# Building a helical binder against a bacterial glutaredoxin-domain protein

The target is a glutaredoxin domain-containing protein from Candidatus Schekmanbacteria, possibly one domain of a longer chain: MNYDGILFLLRNDKKFCPNCEELRSIWLQNNLSKKIEIKHIDWEDRSEVIKALGEKGCPQFQILTDDKIPGIEVKEYNRNRYLTSVYDISLWWNKKYGAPVRASKE

The starting binder is an 89-residue minibinder: NKEDKKFLKNFKKALKQMIKEGAKKEDIVDFGVSSYVLAVRNPKISIKPPEEIDKIIDKQLEEGGKDKQKEGVKKLFEKEVEKRRKYLQ

Here is the predicted structure of the unmutated complex.
């Protein structure tokens, strides 16, 4: 399976991550499961996302393609390219798949 | 408005497909909650009360021949929304 990216989301079992759920809704509503893999991160054990991207926050989106989208500042960690804001992630998805962009940069 | 129409079209289409594929009560609720969060956090979408999402889920369950699931899905959806209300402002 060749994914274009990996979306790291916090599990909703103990606490709630609104930014994660916003992206999950876009992912579901726009049928992105064939293009983007979701990996669920425990609130108490964030080692997988730290190992991959160097930061413990969620959501994070690791880019697996060589696409370059103007206006989006891509971060790097150990040659892994990634995004950390909901706005930037949704804009990347908009340009790649036509999915909606979050209305606010916050 | 235009953004409401897009949201409703996408939500109804995806929800209808989930129900057709035999999604469990918990999956339908999770999708409803996630979509409610999306609507609340987008200022261009006017669909804000969770009751509007409730009505859409009820209708799609009815159209999918899942009337017996309606009350259980509604109760769980409202419970899960209430748990998250303080985080949604």
């Amino acid at each position: 399976m060749n994914y274009d990216g990996i979306l790291f989301l916090l599990r909703n079992d103990k606490k709630f991550c609104p930014n994660c759920e916003e992206l999950r809704s876009i992912w579901l509503q726009n049928n992105l499961s064939k293009k983007i893999e979701i990996k669920h991160i425990d609130w108490e054990d964030r080692s997988e996302v730290i190992k991959a991207l160097g930061e413990k926050g969620c959501p994070q989106f690791q880019i697996l393609t060589d696409d370059k989208i103007p206006g989006i500042e891509v971060k790097e960690y150990n040659r892994n390219r990634y995004l950390t804001s909901v706005y930037d992630i949704s804009l990347w998805w908009n340009k790649k798949y036509g999915a909606p962009v979050r209305a606010s940069k916050e | 408005n235009k953004e409401d129409k897009k949201f409703l079209k996408n939500f109804k289409k995806a929800l209808k497909q989930m129900i057709k594929e035999g999604a469990k009560k918990e999956d339908i609720v999770d999708f409803g909650v996630s979509s409610y969060v999306l609507a609340v956090r987008n200022p261009k979408i006017s669909i804000k009360p969770p009751e509007e999402i409730d009505k859409i889920i009820d209708k799609q369950l009815e159209e999918g021949g899942k009337d017996k699931q309606k009350e259980g899905v509604k109760k769980l959806f409202e419970k899960e929304v209430e748990k998250r209300r303080k985080y949604l402002q």

None of these binders was ever made or tested; the structures and the binding outcomes alike come from computation.

The site on the target combined a helical stretch, from Pro18 to Gln29, with nearby loop residues, among them Lys14, Lys15, Phe16, Arg102 and Ala103. It offered the exposed aromatic ring of Phe16, the acids Glu21 and Glu22, and a mixed patch around Ser25, Leu28 and Gln29. In the starting model, the binder's second helix did most of the work. Its Phe31 lay against target Leu28 and Gln29, Ser34 and Ser35 made hydrogen bonds, Val37 and Leu38 filled in between, and Arg41 paired with target Glu22. From the fourth helix, Arg84, Tyr87 and Leu88 covered target Phe16. In what follows, "the parent" is the best design so far, and each mutant is compared with it.

Mutant 1. The binder with Phe7 to Ile and Arg84 to Glu was predicted to underperform the parent, which was kept. On helix 1, Phe7 had only grazed target Gln29, while Arg84, on helix 4, had rested on target Phe16. The mutant's interface could not be modelled reliably, so its new contacts are unknown. The Glu reversed the charge at position 84, which may have hurt, but the pair could not be separated here.

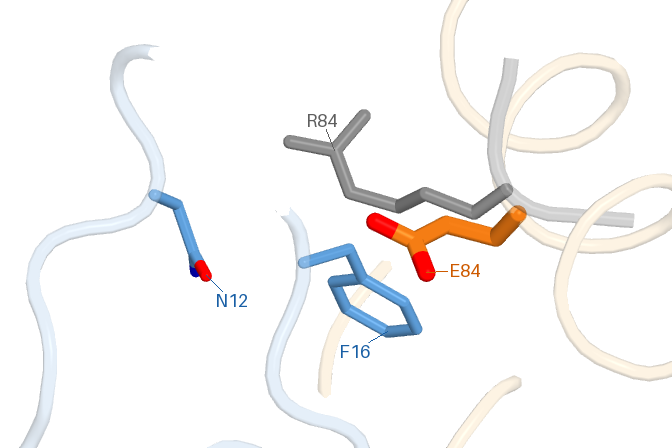
Close-up of Arg84 to Glu laid onto the earlier design's pose, with the old side chain in gray, the new one in orange, and target residues Asn12 and Phe16 in blue. Here and below, any dashes link polar atoms that lie close in one sampled model; some don't hold up in repeat predictions, and the text doesn't count them.

Mutant 2. With Arg41 to Tyr swapped in, the binder ended up a weaker one by prediction, and the parent stayed. Arg41, on helix 2, had touched target Pro18, hydrogen-bonded to Asn19 and formed a salt bridge with Glu22, despite sitting near the like-charged Arg102. Tyr carries no positive charge, so the salt bridge could not survive, a likely reason for the loss. The model gave no dependable picture of what Tyr did instead.

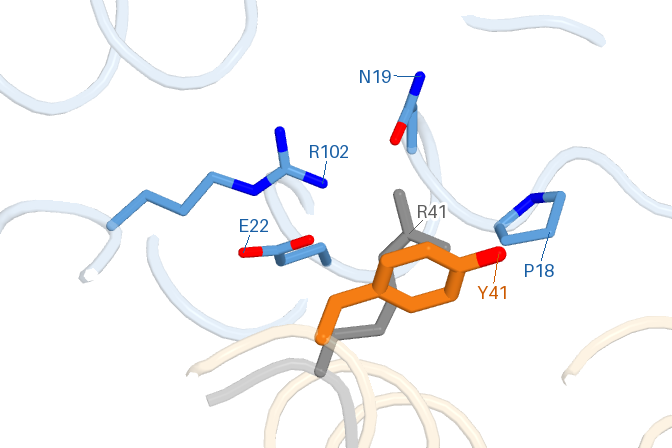
Close-up of Arg41 to Tyr laid onto the earlier design's pose, with target residues Pro18, Asn19, Glu22 and Arg102.

Mutant 3. The Arg84 to Gln mutant's predicted grip on the target was looser than the parent's, so the mutation was dropped. Arg84 had lain over target Phe16. Gln is also polar, but it is shorter and neutral, and the missing positive charge may explain the drop. No trustworthy pose was available to show whether Gln still reached Phe16.

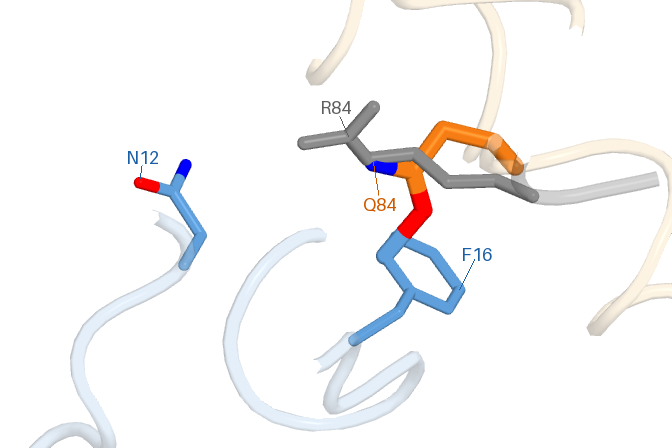
Close-up of Arg84 to Gln, with target residues Asn12 and Phe16.

Mutant 4. The binder with Arg41 to Gln was predicted to underperform the parent, which again remained. Gln could in principle still hydrogen-bond near target Asn19, but it could not form a salt bridge with Glu22. As with Tyr at this position, the loss of charge is the simplest inference. The mutant's own contacts were left unresolved.

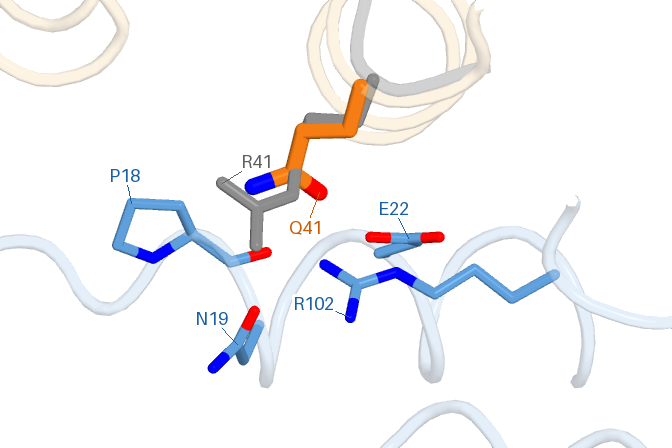
Close-up of Arg41 to Gln laid onto the earlier design's pose, with target residues Pro18, Asn19, Glu22 and Arg102.

Mutant 5. With Ser35 to Lys in place, the binder came out weaker in the predictions, and the parent was retained. Ser35, in the middle of helix 2, had hydrogen-bonded to target Ser25 and Gln29. Lys is much longer and charged, and may simply have been too large for a spot that had held a small side chain. Where it went could not be told with confidence.

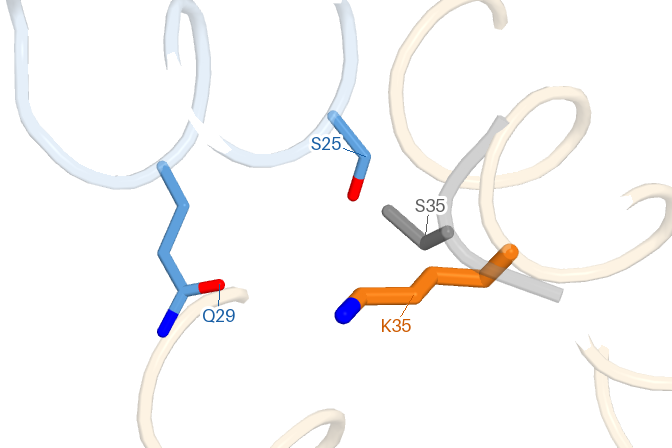
Close-up of Ser35 to Lys, with target residues Ser25 and Gln29.

Mutant 6. The Tyr87 to Lys mutant was predicted to hold the target more loosely than the parent, and it was set aside. Tyr87, near the end of helix 4, had lain against target Phe16. Lys brought a positive charge to a region where the target already has Lys14 and Lys15, so repulsion is a plausible cause. The modelled interface was too uncertain to confirm it.

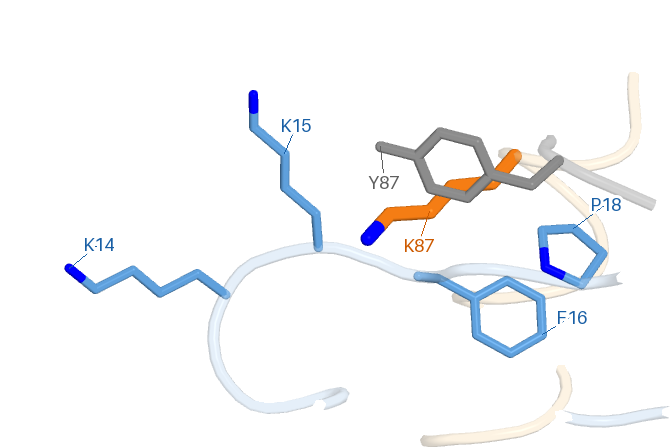
Close-up of Tyr87 to Lys laid onto the earlier design's pose, with target residues Lys14, Lys15, Phe16 and Pro18.

Mutant 7. The binder with Ser35 to Ala and Val37 to Ala was predicted to underperform the parent, which did not change. Ser35 had supplied hydrogen bonds to target Ser25 and Gln29, and Val37 had touched Phe16, Pro18 and Glu21. Ala cannot make the side-chain hydrogen bonds of Ser and is smaller than Val, so both changes took something away. Their shares cannot be divided, and the new contacts were not reliably placed.

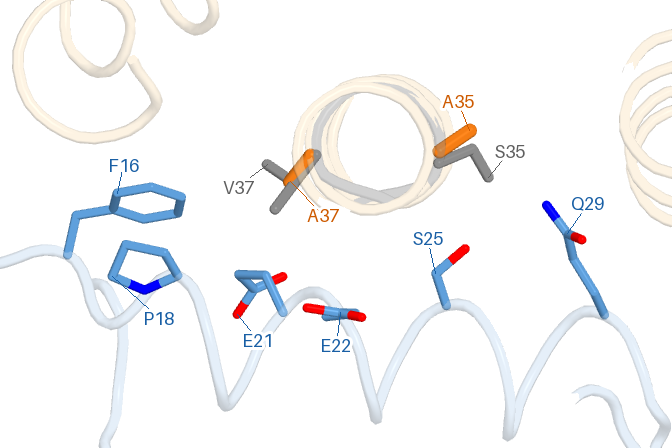
Close-up of Val37 to Ala and Ser35 to Ala laid onto the earlier design's pose, with target residues Phe16, Pro18, Glu21, Glu22, Ser25 and Gln29.

Mutant 8. With Arg84 to Glu as the only mutation, the binder ended up weaker by prediction, and the parent stood. This was half of mutant 1, now tested without the change at Phe7. Glu at position 84 was therefore enough by itself to lower the prediction, in keeping with a preference for positive charge there. The pose was again unreliable, so the fate of the Phe16 contact is unknown.

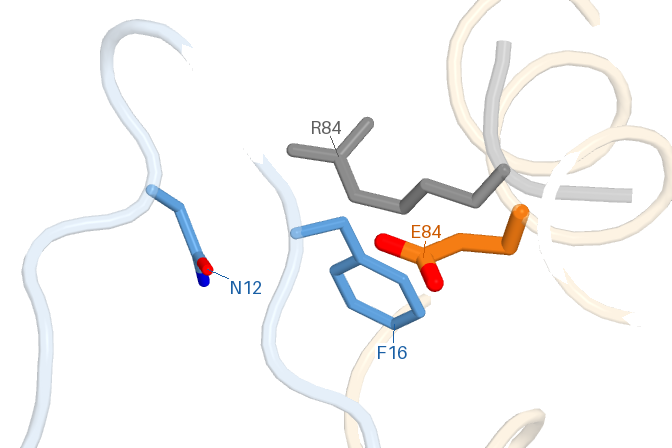
Close-up of Arg84 to Glu laid onto the earlier design's pose, with target residues Asn12 and Phe16.

Mutant 9. The mutant with Asn42 to Tyr and Arg84 to Tyr had a looser predicted grip than the parent, and neither mutation was kept. Asn42, in the loop after helix 2, had made only marginal contact with target Ala103, while Arg84 had covered Phe16. Tyr might have been expected to stack on Phe16, but it lacks Arg's charge. That may be why it fell short, though Asn42 to Tyr could also have contributed, and no dependable contacts were available to decide.

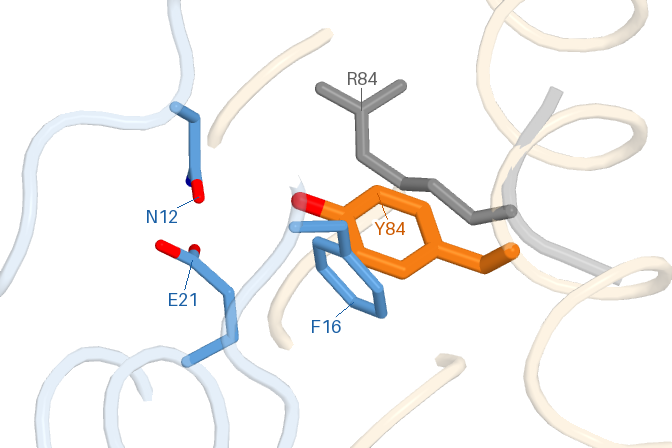
Close-up of Arg84 to Tyr laid onto the earlier design's pose, with target residues Asn12, Phe16 and Glu21.

Mutant 10. The binder with Ser34 to Tyr and Arg84 to Val was predicted to underperform the parent, which was kept. Ser34, on helix 2, had hydrogen-bonded to target Glu21 and rested on Ser25, and Arg84 had lain on Phe16. Tyr is far bulkier than Ser, and Val is short and uncharged beside Arg. Either change could have done the damage, and the model did not settle the new arrangement.

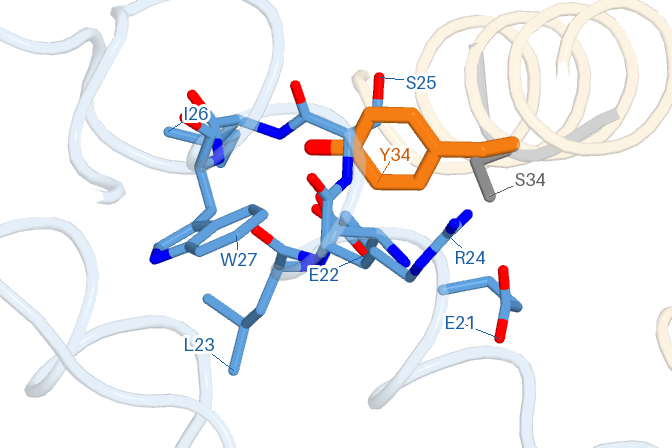
Close-up of Ser34 to Tyr laid onto the earlier design's pose, with target residues Glu21, Glu22, Leu23, Arg24, Ser25, Ile26 and Trp27.

Mutant 11. With Leu38 to Val swapped in, the binder was predicted to be weaker, and the parent carried on. Leu38, on helix 2, had contacted target Glu22, Ser25 and Ile26. Val is also greasy but shorter, so it probably filled this space less well. That remains an inference, because the mutant's contacts were not confidently modelled.

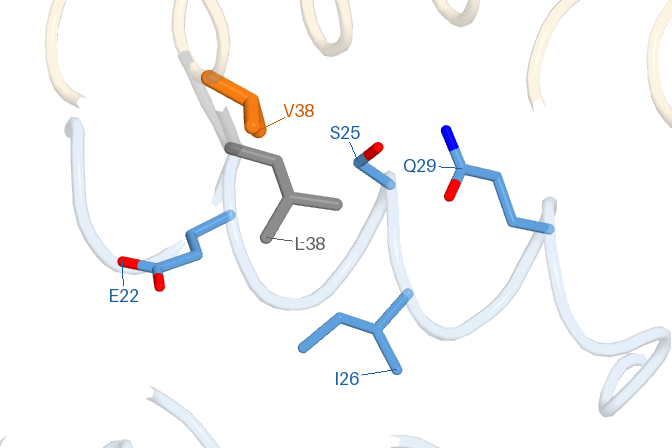
Close-up of Leu38 to Val, with target residues Glu22, Ser25, Ile26 and Gln29.

Mutant 12. The mutant with Asp30 to Asn and Phe31 to Trp was predicted to grip the target less tightly than the parent, and it was not adopted. Asp30 had no steady contact with the target, whereas its neighbor Phe31 lay on Leu28 and Gln29. Trp is larger than Phe and may have fitted that patch poorly. The Asn also removed a negative charge, so the cause stays open, and the pose was no help.

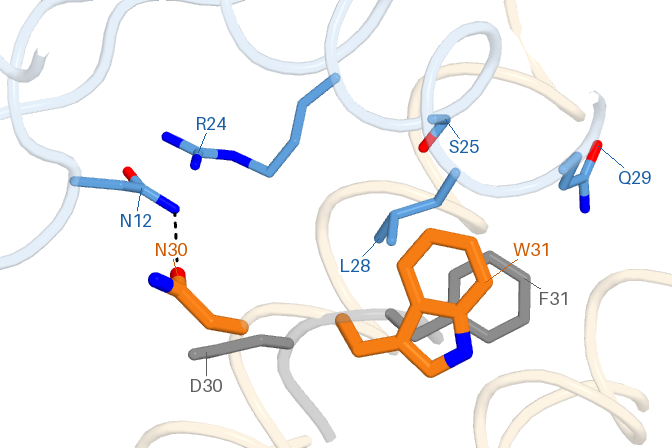
Close-up of Phe31 to Trp and Asp30 to Asn, with target residues Asn12, Arg24, Ser25, Leu28 and Gln29.

Mutant 13. The binder with Tyr87 to Asn was predicted to outbind the parent, and it became the new parent. Asn87 still touched target Phe16, as Tyr87 had. The notable change was elsewhere: the binder's Asp30 now formed a salt bridge with target Arg24. That pairing of opposite charges may account for the gain, though nothing in the contacts shows how position 87 brought it about.

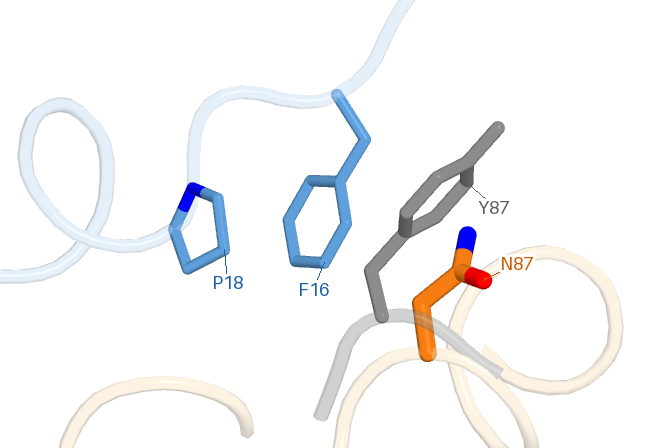
Close-up of Tyr87 to Asn, with target residues Phe16 and Pro18.

Mutant 14. With Phe7 to His and Asn87 to Trp together, the binder ended up far stronger by prediction, and it became the parent. His7 had no steady contact with the target, and Trp87 kept hold of Phe16. Around them, Asp30 now reached Leu28, Ser34 hydrogen-bonded to Gln29, and Val37 touched Ser25, while Asn10 lost its contact with Gln29 and Ser35 lost both its hydrogen bonds. Trp offers Phe16 a larger aromatic surface than Asn, but this mutant alone cannot say which mutation mattered.

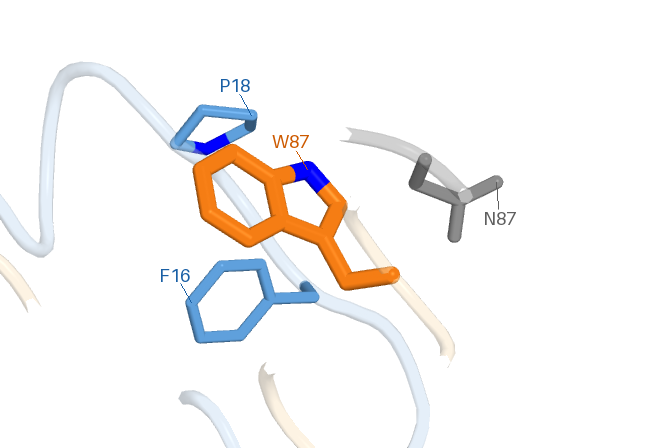
Close-up of Asn87 to Trp, with target residues Phe16 and Pro18.

Mutant 15. The Ser34 to Gly mutant's predicted grip was far looser than the parent's, so Ser34 stayed. In this parent, Ser34 rested on target Ser25 and Leu28 and hydrogen-bonded to Gln29. Gly has no side chain with which to do any of this, which probably explains much of the large drop. The mutant's interface could not be placed with confidence.

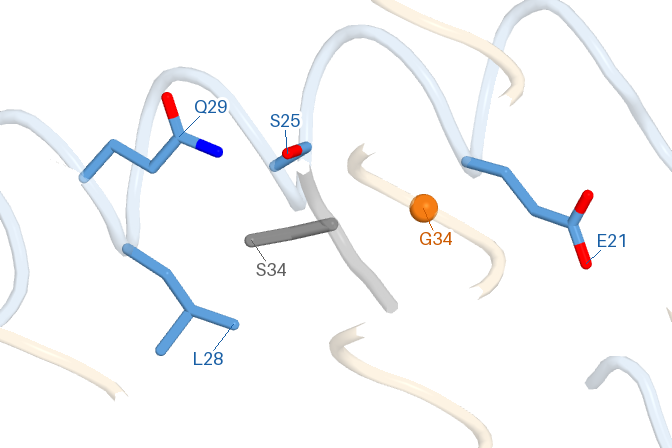
Close-up of Ser34 to Gly, with target residues Glu21, Ser25, Leu28 and Gln29.

Mutant 16. The binder with Trp87 to Tyr was predicted to outbind the parent, and it was carried forward. Trp87 had touched only target Phe16, while Tyr87 reached both Lys15 and Phe16. Nearby, Lys83 now lay on Phe16 and Leu88 touched Glu21. Tyr is smaller than Trp but still aromatic, which may have let the end of helix 4 settle more closely.

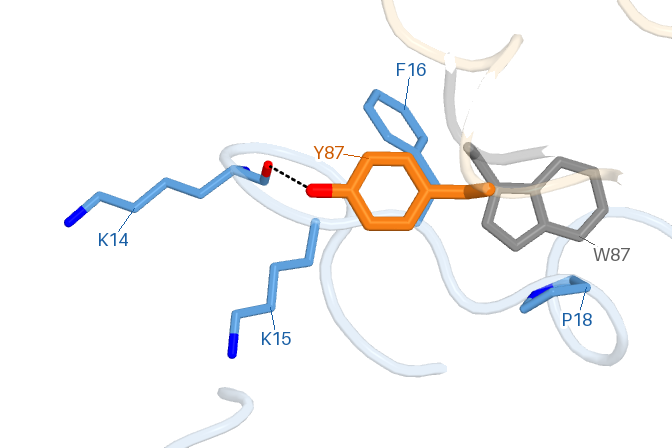
Close-up of Trp87 to Tyr, with target residues Lys14, Lys15, Phe16 and Pro18.

Mutant 16 was the best design overall, predicted to bind far more strongly than the start: NKEDKKHLKNFKKALKQMIKEGAKKEDIVDFGVSSYVLAVRNPKISIKPPEEIDKIIDKQLEEGGKDKQKEGVKKLFEKEVEKRRKYLQ

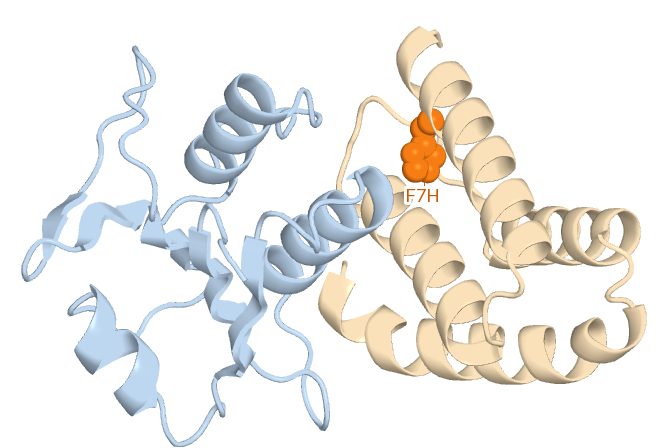
The whole final complex, with the target in pale blue, the binder in pale orange, and the side chains that differ from the start as orange spheres.

Because position 87 had returned to Tyr, the final binder differed from the start only by Phe7 to His. That comparison credits the large predicted gain to His7, yet His7 did not steadily touch the target, so the contacts do not explain how it helped.

What this target wants, according to the predictions, is a second helix that lies along its Pro18 to Gln29 stretch and a fourth helix that covers Phe16. Position 41 favored Arg, whose charge answers target Glu22; neutral Tyr and Gln both did worse. Position 84 also favored Arg, which in the final model touched Phe16 and formed a salt bridge with Glu21. Glu and Gln each failed there alone, while Tyr and Val failed only in company, so the case against those two is less certain.

Between these charged anchors, the predictions favored side chains of fitted size. Leu38 was preferred to the shorter Val. Ser34 needed its small, polar side chain: Gly was far worse, and Tyr did poorly alongside another mutation. Lys was unwelcome at position 35, but Ser35's hydrogen bonds vanished in a stronger design, so they do not look essential. Phe31, Val37 and Asp30 all contributed contacts in the final model, with Asp30 pairing with target Arg24, but their mutations were tested only in combination.

Position 87 depended on its surroundings. Lys was disfavored, Asn beat Tyr when Phe was at position 7, and Tyr beat Trp when His was there; Asn and Tyr were never compared beside His7. The predictions therefore favor avoiding extra positive charge next to target Lys14 and Lys15, keeping Arg opposite the target's acids, and not crowding or hollowing out the middle of helix 2.